Editing a minibinder against a thioredoxin domain-containing protein

The target was a thioredoxin domain-containing protein from Thermofilaceae.

Target sequence: MTEVYAQPGPGTPNGLYVYSREKRGWVLLDRFWLGDNGVHVIYFDNTFCPACRRFDKAWFTFVEKSADRADNTYFMIALCDWFARQCSSEHSKRLFEIFDVHVSPTILFLLRENGKIKRSLKNEGSMTLDRLTLTYALFTATL

Starting binder sequence: QLSTKEIAKRILRAVKKLAPLITTLDNVLFVLQQAEKHLGDDEEVKKKLESLIKKAEAKKDNGDDSEEVIQKFVDAIIDVLEKLAAA

In silico complex, binder last:
Amino acid sequence: MTEVYAQPGPGTPNGLYVYSREKRGWVLLDRFWLGDNGVHVIYFDNTFCPACRRFDKAWFTFVEKSADRADNTYFMIALCDWFARQCSSEHSKRLFEIFDVHVSPTILFLLRENGKIKRSLKNEGSMTLDRLTLTYALFTATL
Amino acid sequence: QLSTKEIAKRILRAVKKLAPLITTLDNVLFVLQQAEKHLGDDEEVKKKLESLIKKAEAKKDNGDDSEEVIQKFVDAIIDVLEKLAAA
């Protein structure tokens, strides 16, 4: 079953979301998942986090501008109410735990090859659209 | 396995494309730090990048963040990368 959301956040279920270019929206995953190969840009989002609400515009703008040209990237949202300790999604909770996320928003840039992490960059705190764009471009420039 | 020269070419391409977004000293410093992370195994390149980092930090500390100052740093970053890409 596939649930598609325009902007995951308050009012949508806790969970892991992946952006779909075909659907022009965010697919709520029914299992824990990361791609075996490719770049991941993961927004760790808490519904109760005011800084996340201020960051949302930059994030969704960034994904909308980047997705059509980003063939080898999974744009993801891990949504909880308040980090792993207050999360109604086992899958999102697990991702918060794996990457030790205790600041929100956190944006994780991750390169995976054959299921293994080859490169990572973790940004704790908000980012401007310009910084997101620069970070992504520099993270992917040497791939 | 990319060579240092090829890494420099790719970073240069990204920096040139995104130069209009490098409009603050914080973003100048970020670009310099990322370049050093990827290219800092070359001690001569590391020294050049660290010199630019120190200069940008000094400008930031003094509040000297005019458009002209920032453009000079962007030009300096491009120059370093072009020379490395051409080597």
């Amino acid at each position: 079953m596939t649930e598609v959301y325009a902007q995951p956040g308050p009012g949508t279920p806790n969970g892991l979301y992946v952006y779909s270019r075909e659907k022009r929206g965010w697919v709520l995953l029914d299992r824990f998942w990361l791609g075996d190969n490719g770049v991941h840009v993961i927004y760790f989002d808490n519904t109760f986090c005011p800084a996340c609400r201020r960051f949302d515009k930059a994030w969704f703008t960034f994904v909308e501008k980047s997705a059509d040209r980003a063939d080898n990237t999974y744009f993801m949202i891990a949504l909880c109410d308040w980090f792993a300790r207050q999360c109604s999604s086992e899958h999102s909770k697990r991702l918060f735990e794996i990457f030790d996320v205790h600041v929100s928003p956190t944006i994780l840039f991750l390169l995976r090859e054959n299921g293994k992490i080859k490169r990572s960059l973790k940004n704790e705190g908000s980012m401007t659209l310009d910084r997101l764009t620069l970070t992504y471009a520099l993270f992917t420039a040497t791939l | 396995q990319l060579s240092t020269k090829e890494i420099a070419k790719r970073i240069l391409r990204a920096v040139k494309k995104l130069a209009p977004l490098i409009t603050t000293l914080d973003n100048v410093l970020f670009v310099l730090q990322q370049a050093e992370k990827h290219l800092g195994d070359d001690e001569e390149v590391k020294k050049k990048l660290e010199s630019l980092i120190k200069k940008a930090e000094a400008k930031k500390d003094n509040g000297d963040d005019s458009e002209e100052v920032i453009q000079k740093f962007v030009d300096a970053i491009i120059d370093v990368l072009e020379k490395l890409a051409a080597a």

All structures and effects on binding described here were a prediction model's estimates, not measurements.

Candidate 1 applied R10P+D26A+F30L+V31L to the starting binder, the first parent. Binder R10 lay against target A141 and hydrogen-bonded to the backbone of target L143, while D26 bonded through its own backbone to target R131. F30 covered target R131, T135 and L138, and V31 grazed target L134 and L138. The predicted effect was strongly negative, and the model could not place the binder reliably. Proline may have disrupted the first helix, though any of the edits could have contributed.

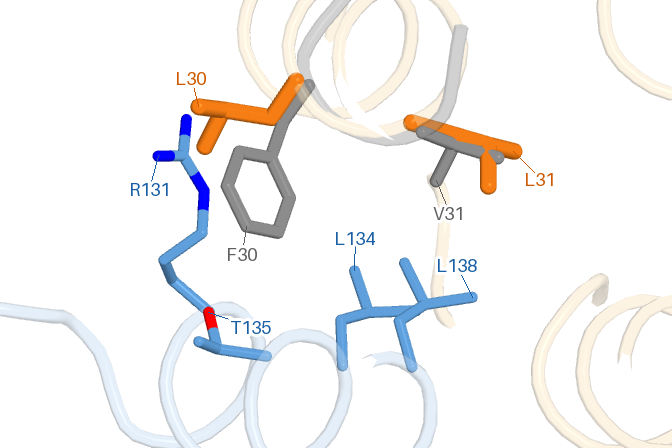
F30L+V31L laid onto the parent's pose near target R131, L134, T135 and L138, with old side chains gray, new ones orange and target residues blue. Only one of the repeated predictions is pictured each time, with dashes for its possible hydrogen bonds; the text goes by what most predictions agree on, which may be fewer bonds.

Candidate 2 carried L21A+D26E+F30N+Q34L. Besides D26 and F30, this changed L21, which rested on target D130, T133 and L134, and Q34, which met target L138. The set was predicted to be very damaging, leaving no dependable binding arrangement. Small, polar asparagine was probably a poor substitute for a ring covering a largely nonpolar patch.

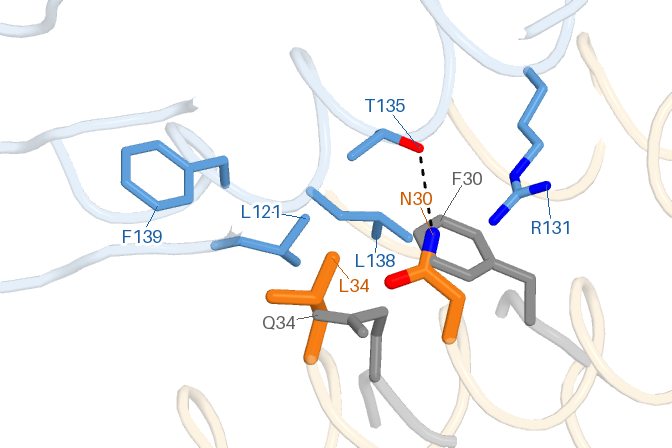
Q34L+F30N near target R131, T135 and L138.

Candidate 3 was I11F+A14V+T23W+F30W. Binder I11 contacted target T142, A14 skimmed target A137, L138 and A141, T23 just reached target D130, and F30 sat over target L138 and its neighbors. The edits were predicted to destabilize the complex severely. No trustworthy pose emerged, perhaps because enlarging all these side chains crowded the binder's helices away from the target.

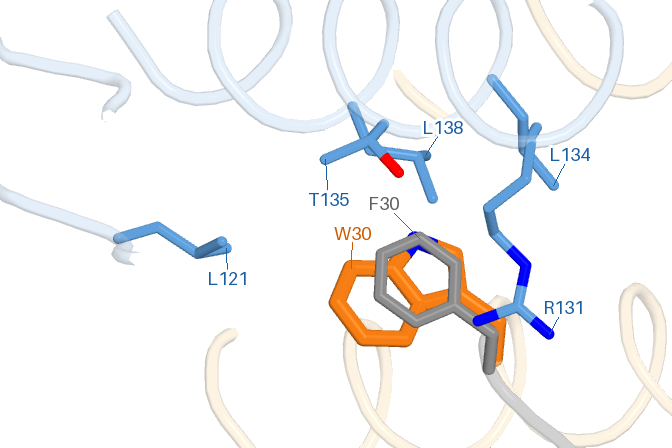
F30W beside target R131, L134, T135 and L138.

Candidate 4 combined I22V+Q34N+K37L. In the parent, I22 leaned on target L134, Q34 on target L138, and K37 brushed target S120. The predicted effect was large and negative. V22 nearly lost target L134, N34 kept target L138, and L37 only grazed target R119. Although binder V31 gained contact with target L138, shortening the loop residue at 22 may have loosened a useful hydrophobic fit.

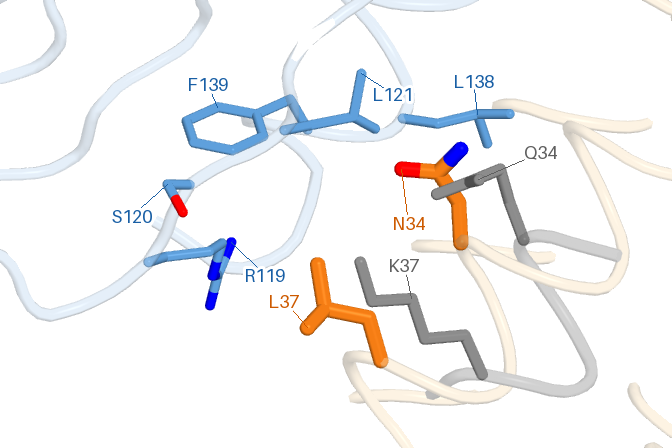
Q34N+K37L near target R119, S120 and L138.

Candidate 5, R10F+I11N+L21K, altered both ends of the first helix's footprint: R10 and I11 at target A141 to L143, and L21 at target D130, T133 and L134. It was predicted to be highly damaging, and its placement was uncertain. Phenylalanine could not supply arginine's side-chain hydrogen bond, and the other edits put polar groups where hydrocarbon had met the target, so several causes were plausible.

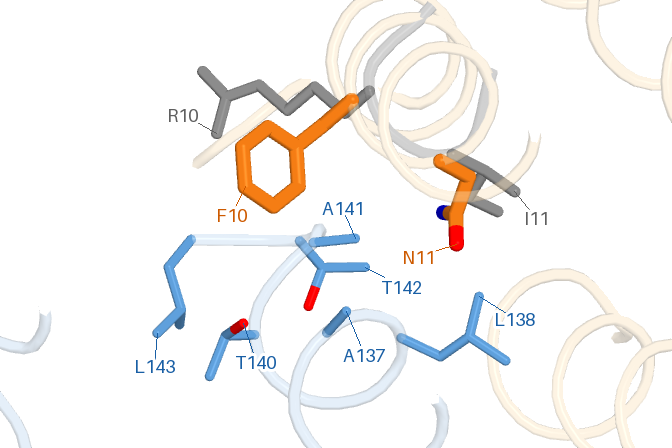
R10F+I11N near target A141, T142 and L143.

Candidate 6 made L2V+R10Q+V15T+F30L. Binder L2 touched target T142 and V15 lightly met target L138, while R10 held the target's chain end and F30 covered target R131, T135 and L138. A strong destabilization was predicted. V2 made no lasting contact, T15 stayed marginal, and Q10 moved to target T142 without the backbone bond. L30 reached target R131, L134 and T135 but missed L138, suggesting that leucine could not span the same surface as the ring.

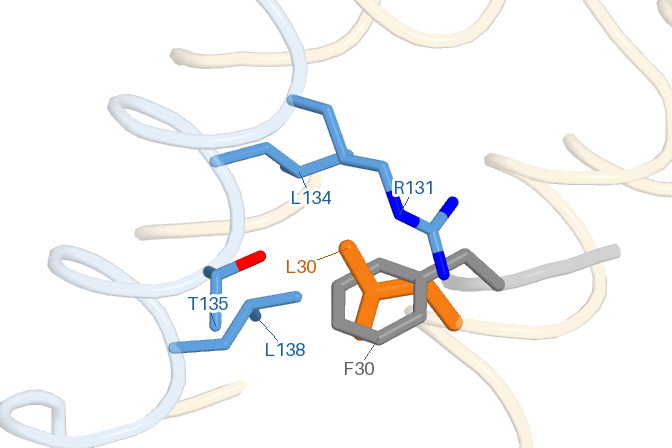
F30L with target R131, L134, T135 and L138.

Candidate 7 introduced R10S+V15W+I22M, replacing the arginine bonded to target L143, the valine at the edge of target L138 and the isoleucine on target L134. The predicted effect was sharply negative, with no well-defined complex. Serine was probably too short to reach the target backbone, and tryptophan may have been too bulky for valine's space.

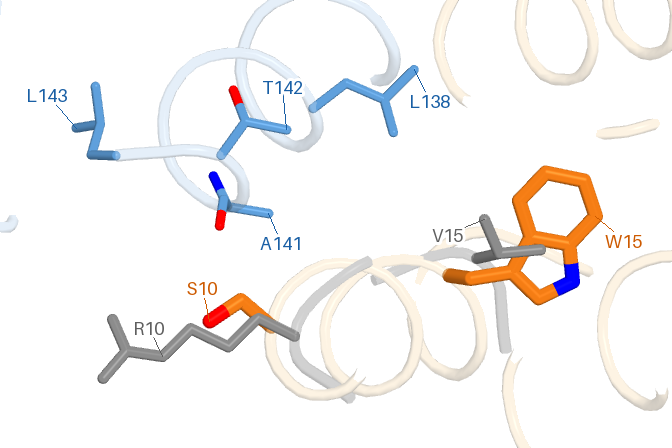
R10S+V15W near target L138, A141, T142 and L143.

Candidate 8 was I11M+K16R+L21A. Binder I11 met target T142, K16 had no persistent partner, and L21 lay across target D130, T133 and L134. These edits were predicted to destabilize the complex greatly. M11 kept its contact, R16 found none, and A21 retained only target D130. Elsewhere V31 gained target L134, but L2 left target T142, L18 left target A137, and R10 lost its hydrogen bond, suggesting that the first helix had shifted.

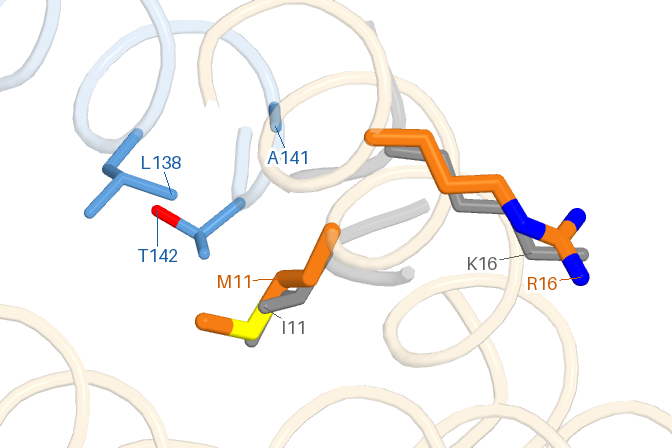
I11M+K16R, with target L138, A141 and T142.

Candidate 9 brought together I7H+R10L+D26E+H38Y. Binder I7 grazed target T142, H38 rested against it, and R10 and D26 made their hydrogen bonds to target L143 and R131. The combination was predicted to be very damaging, and the model settled on no reliable pose. Losing arginine's bond while adding ring bulk around target T142 was one possible explanation.

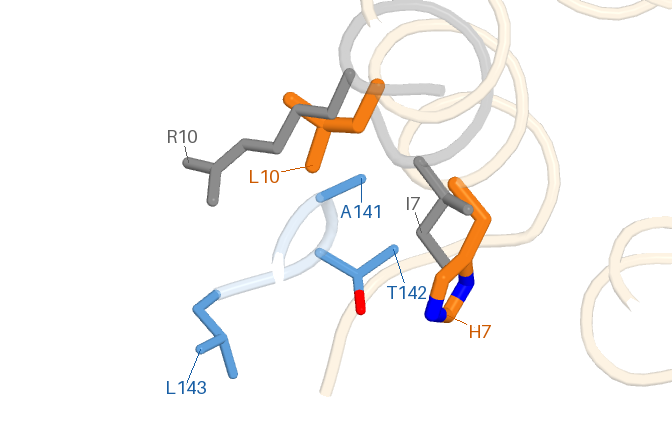
R10L+I7H near target A141, T142 and L143.

Candidate 10 carried L18T+L21A+Q34T+S66T. Binder L18 pressed on target T133, L134 and A137, L21 on target D130, T133 and L134, and Q34 on target L138, while S66 had no stable target contact. The edits were predicted to be advantageous, and this candidate became the parent.

T18 only skimmed its former partners, A21 kept target D130, T34 kept target L138, and T66 stayed out of contact. Binder A14 gained target A137, and F30 and V31 gained target L134, although L2 left target T142 and R10 lost its backbone bond. Smaller side chains may have let the helices settle closer to the target. L21A had also appeared in candidates 2 and 8, so its value evidently could not be judged apart from the accompanying edits.

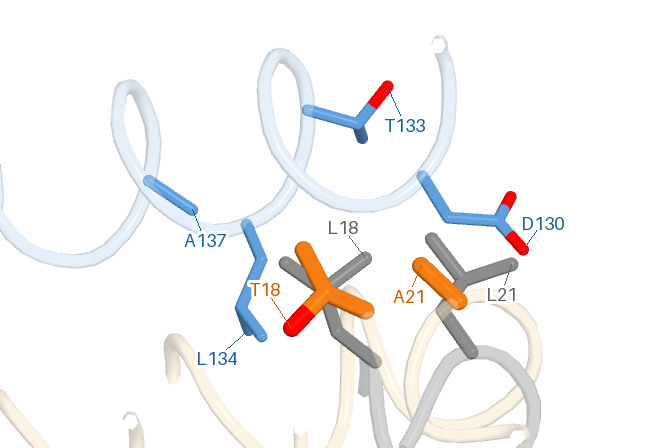
L18T+L21A against target D130, T133, L134 and A137.

Candidate 11 applied I22E+D26A+N27Q+F30Q to this new parent. Binder I22, N27 and F30 all touched target L134, N27 also hydrogen-bonded to target R131, and D26 grazed that arginine. The predicted effect was strongly negative, and the binder had no clear placement. Surrounding a target leucine with charged and polar groups probably removed much of the benefit of burying it.

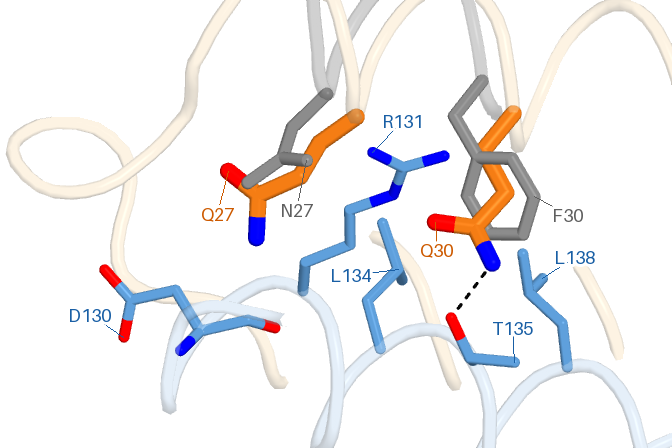
F30Q+N27Q near target R131, L134, T135 and L138.

Candidate 12 was T18I+A21Q+F30Y. Binder T18 lightly met target T133, L134 and A137, A21 touched target D130, and F30 spanned target R131, L134, T135 and L138. The complex was predicted to be much less stable. I18 engaged target L134 and A137, and Q21 and Y30 kept their predecessors' partners, but A14 lost target A137. The added bulk may have lifted the first helix, or tyrosine's hydroxyl may have been costly to bury.

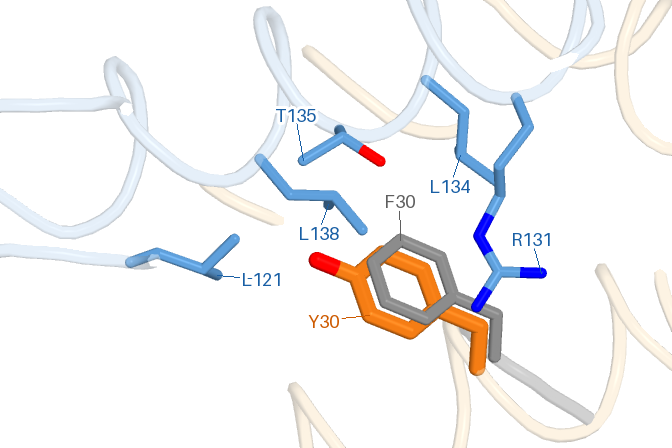
F30Y beside target R131, L134, T135 and L138.

Candidate 13 combined L2E+A21G+I22S+N27Y. Binder L2 brushed target L143, A21 met target D130, I22 lay on target L134, and N27 bonded to target R131. This was predicted to be severely damaging, with no credible pose. Glycine and serine may have made the helix end and loop too flexible, while tyrosine probably could not reproduce asparagine's short-reach hydrogen bond.

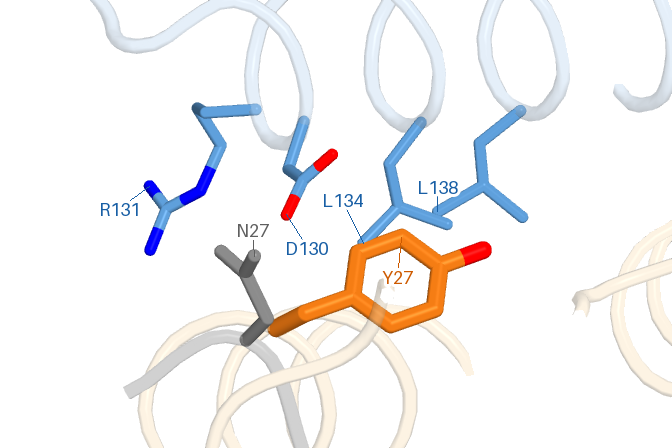
N27Y laid onto the parent's pose near target D130, R131 and L134.

Candidate 14, R10F+I11M+A21V, changed the residues touching target A141, T142 and D130, respectively. The predicted effect was large and negative. Each replacement kept the same partner, and binder T18 even gained target L134, so the contacts did not explain the decline.

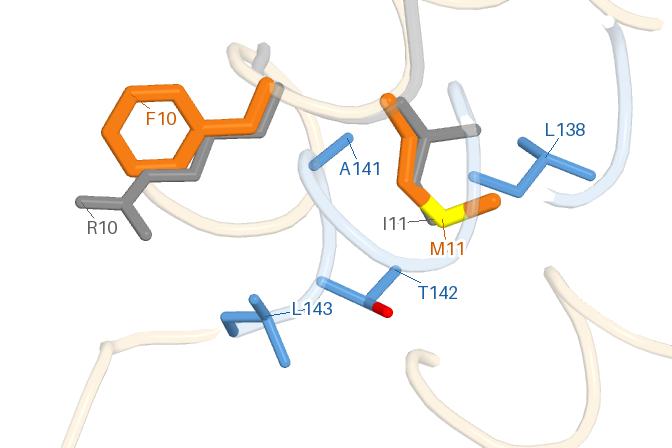
I11M+R10F near target A141, T142 and L143.

Candidate 15 made L2K+R10K+A21K, at positions that grazed target L143 and rested on target A141 and D130. The lysines were predicted to destabilize the complex markedly. Yet K2 bonded to the backbone of target L143, K10 kept target A141, and K21 touched target T133 and formed a salt bridge with target D130. Exposed polar pairs compete with water, which may be why these attractive-looking contacts did not rescue the candidate.

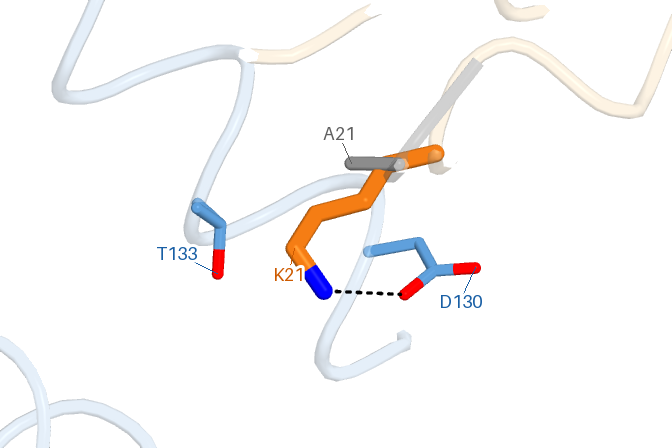
A21K beside target D130 and T133.

Candidate 16 introduced R10K+F30G+V31I. Binder R10 lay on target A141, F30 stretched from target R131 to L138, and V31 contacted target L134. The prediction was of a very damaging change, and the binding arrangement was unresolved. Glycine was the likeliest culprit, since it both removed the central ring and tends to weaken helices.

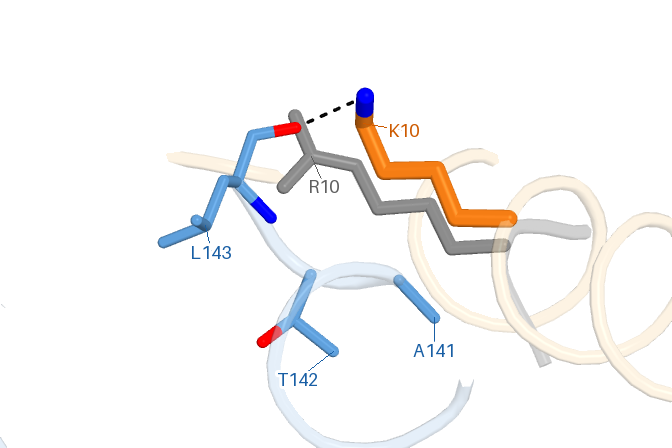
R10K near target A141, T142 and L143.

Candidate 17 was A14S+A21E+T34E+H38F, whose original residues met target A137, D130, L138 and T142, respectively. The predicted effect was heavily negative. S14 bonded to the backbone of target A137, E34 formed a salt bridge with target R119, and F38 touched target R119 and T142. Binder R10 gained backbone bonds to target T142 and L143. However, I11 lost target T142, and E21 sat close to the likewise negative target D130. That repulsion may have helped outweigh the gains.

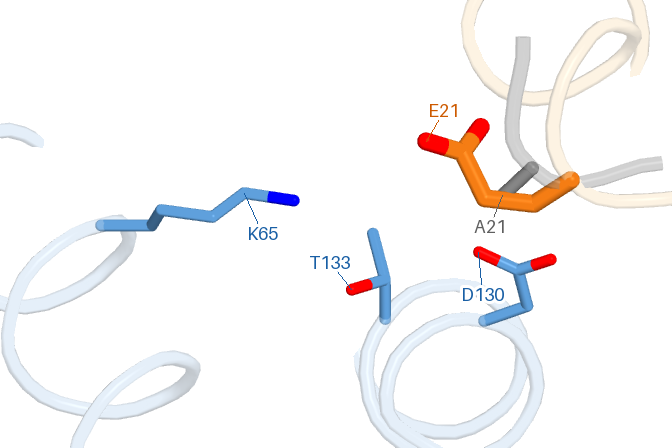
A21E near target D130 and T133.

Candidate 18 carried L2Y+I7L+V69T. Binder L2 only brushed target L143, and neither I7 nor V69 had a consistent target contact. The edits were predicted to stabilize the complex, and the candidate became the parent. L7 now rested on target T142, Y2 stayed marginal, and T69 remained out of contact. Binder R10 gained hydrogen bonds to the backbone of target T140 and A141. Leucine's different branching may have improved the fit at this end, though its contribution was not isolated.

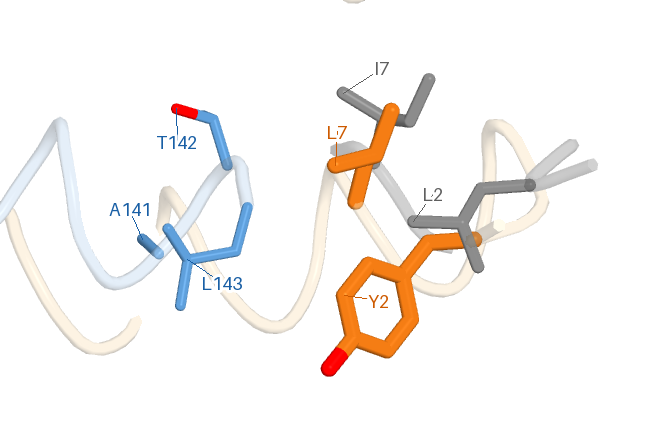
I7L+L2Y near target A141, T142 and L143.

Candidate 19 applied L7Q+R10E+N27Y+T34D to that parent. Binder L7 touched target T142, R10 bonded to target T140 and A141, N27 bonded to target R131, and T34 met target L138. The set was predicted to be highly damaging, and no reliable complex formed in the model. Glutamate cannot donate hydrogen bonds to backbone carbonyls as arginine can, and aspartate probably suited the neighboring target leucine poorly.

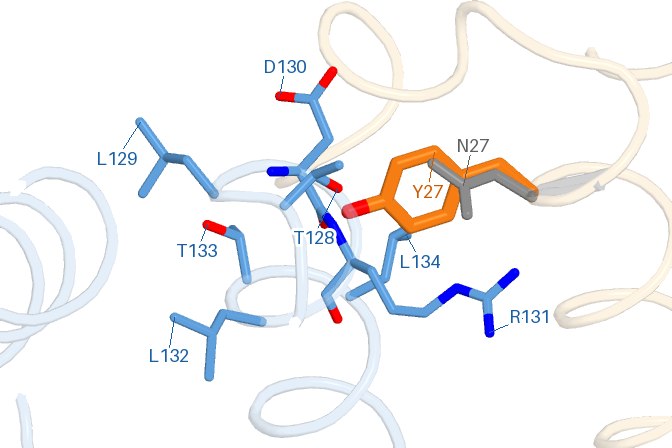
N27Y laid onto the parent's pose near target D130, R131 and L134.

Candidate 18 was the best design overall, carrying L2Y+I7L+L18T+L21A+Q34T+S66T+V69T relative to the start. Its predicted advantage over the starting binder was large, and its interface was modelled with confidence.

Final binder sequence: QYSTKELAKRILRAVKKTAPAITTLDNVLFVLQTAEKHLGDDEEVKKKLESLIKKAEAKKDNGDDTEETIQKFVDAIIDVLEKLAAA

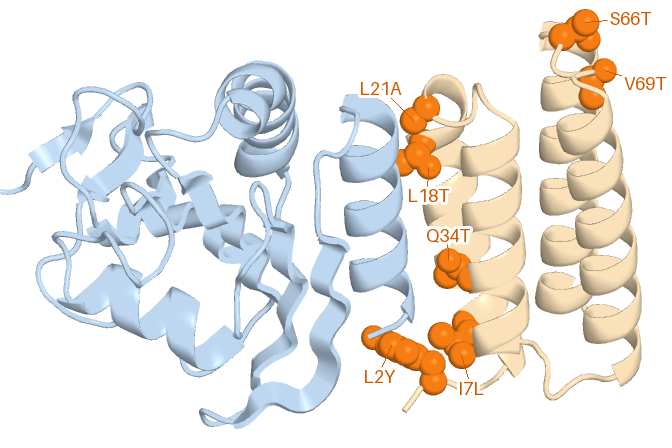
The whole final complex, with the target pale blue, the binder pale orange and side chains that differ from the start shown as orange spheres.

The predictions favored a close, mostly nonpolar fit along the target's terminal helix, from D130 to T142. Because edits always came in groups, preferences at single positions remained inferences. At the center, the favored binder had phenylalanine at 30 across target R131, L134, T135 and L138, with I22 and V31 also covering target L134. Compact side chains completed the fit: A14 against target A137, T18 nearby, A21 against target D130 and L134, and T34 against target L138.

Polar contacts secured both ends. At one, binder T23 hydrogen-bonded to target D130, and N27 and the backbone of D26 to target R131. At the other, R10 bonded to the backbone of target T140 and A141, while L7, I11 and H38 surrounded target T142. Binder K37 remained near the like-charged target R119.

The predictions argued against replacing F30, R10, I22 or N27, adding bulk at 14, 18 or 21 in the final arrangement, and placing an acid beside target D130. They favored preserving this snug fit over adding salt bridges, which appeared only in candidates predicted to bind much worse than their parent.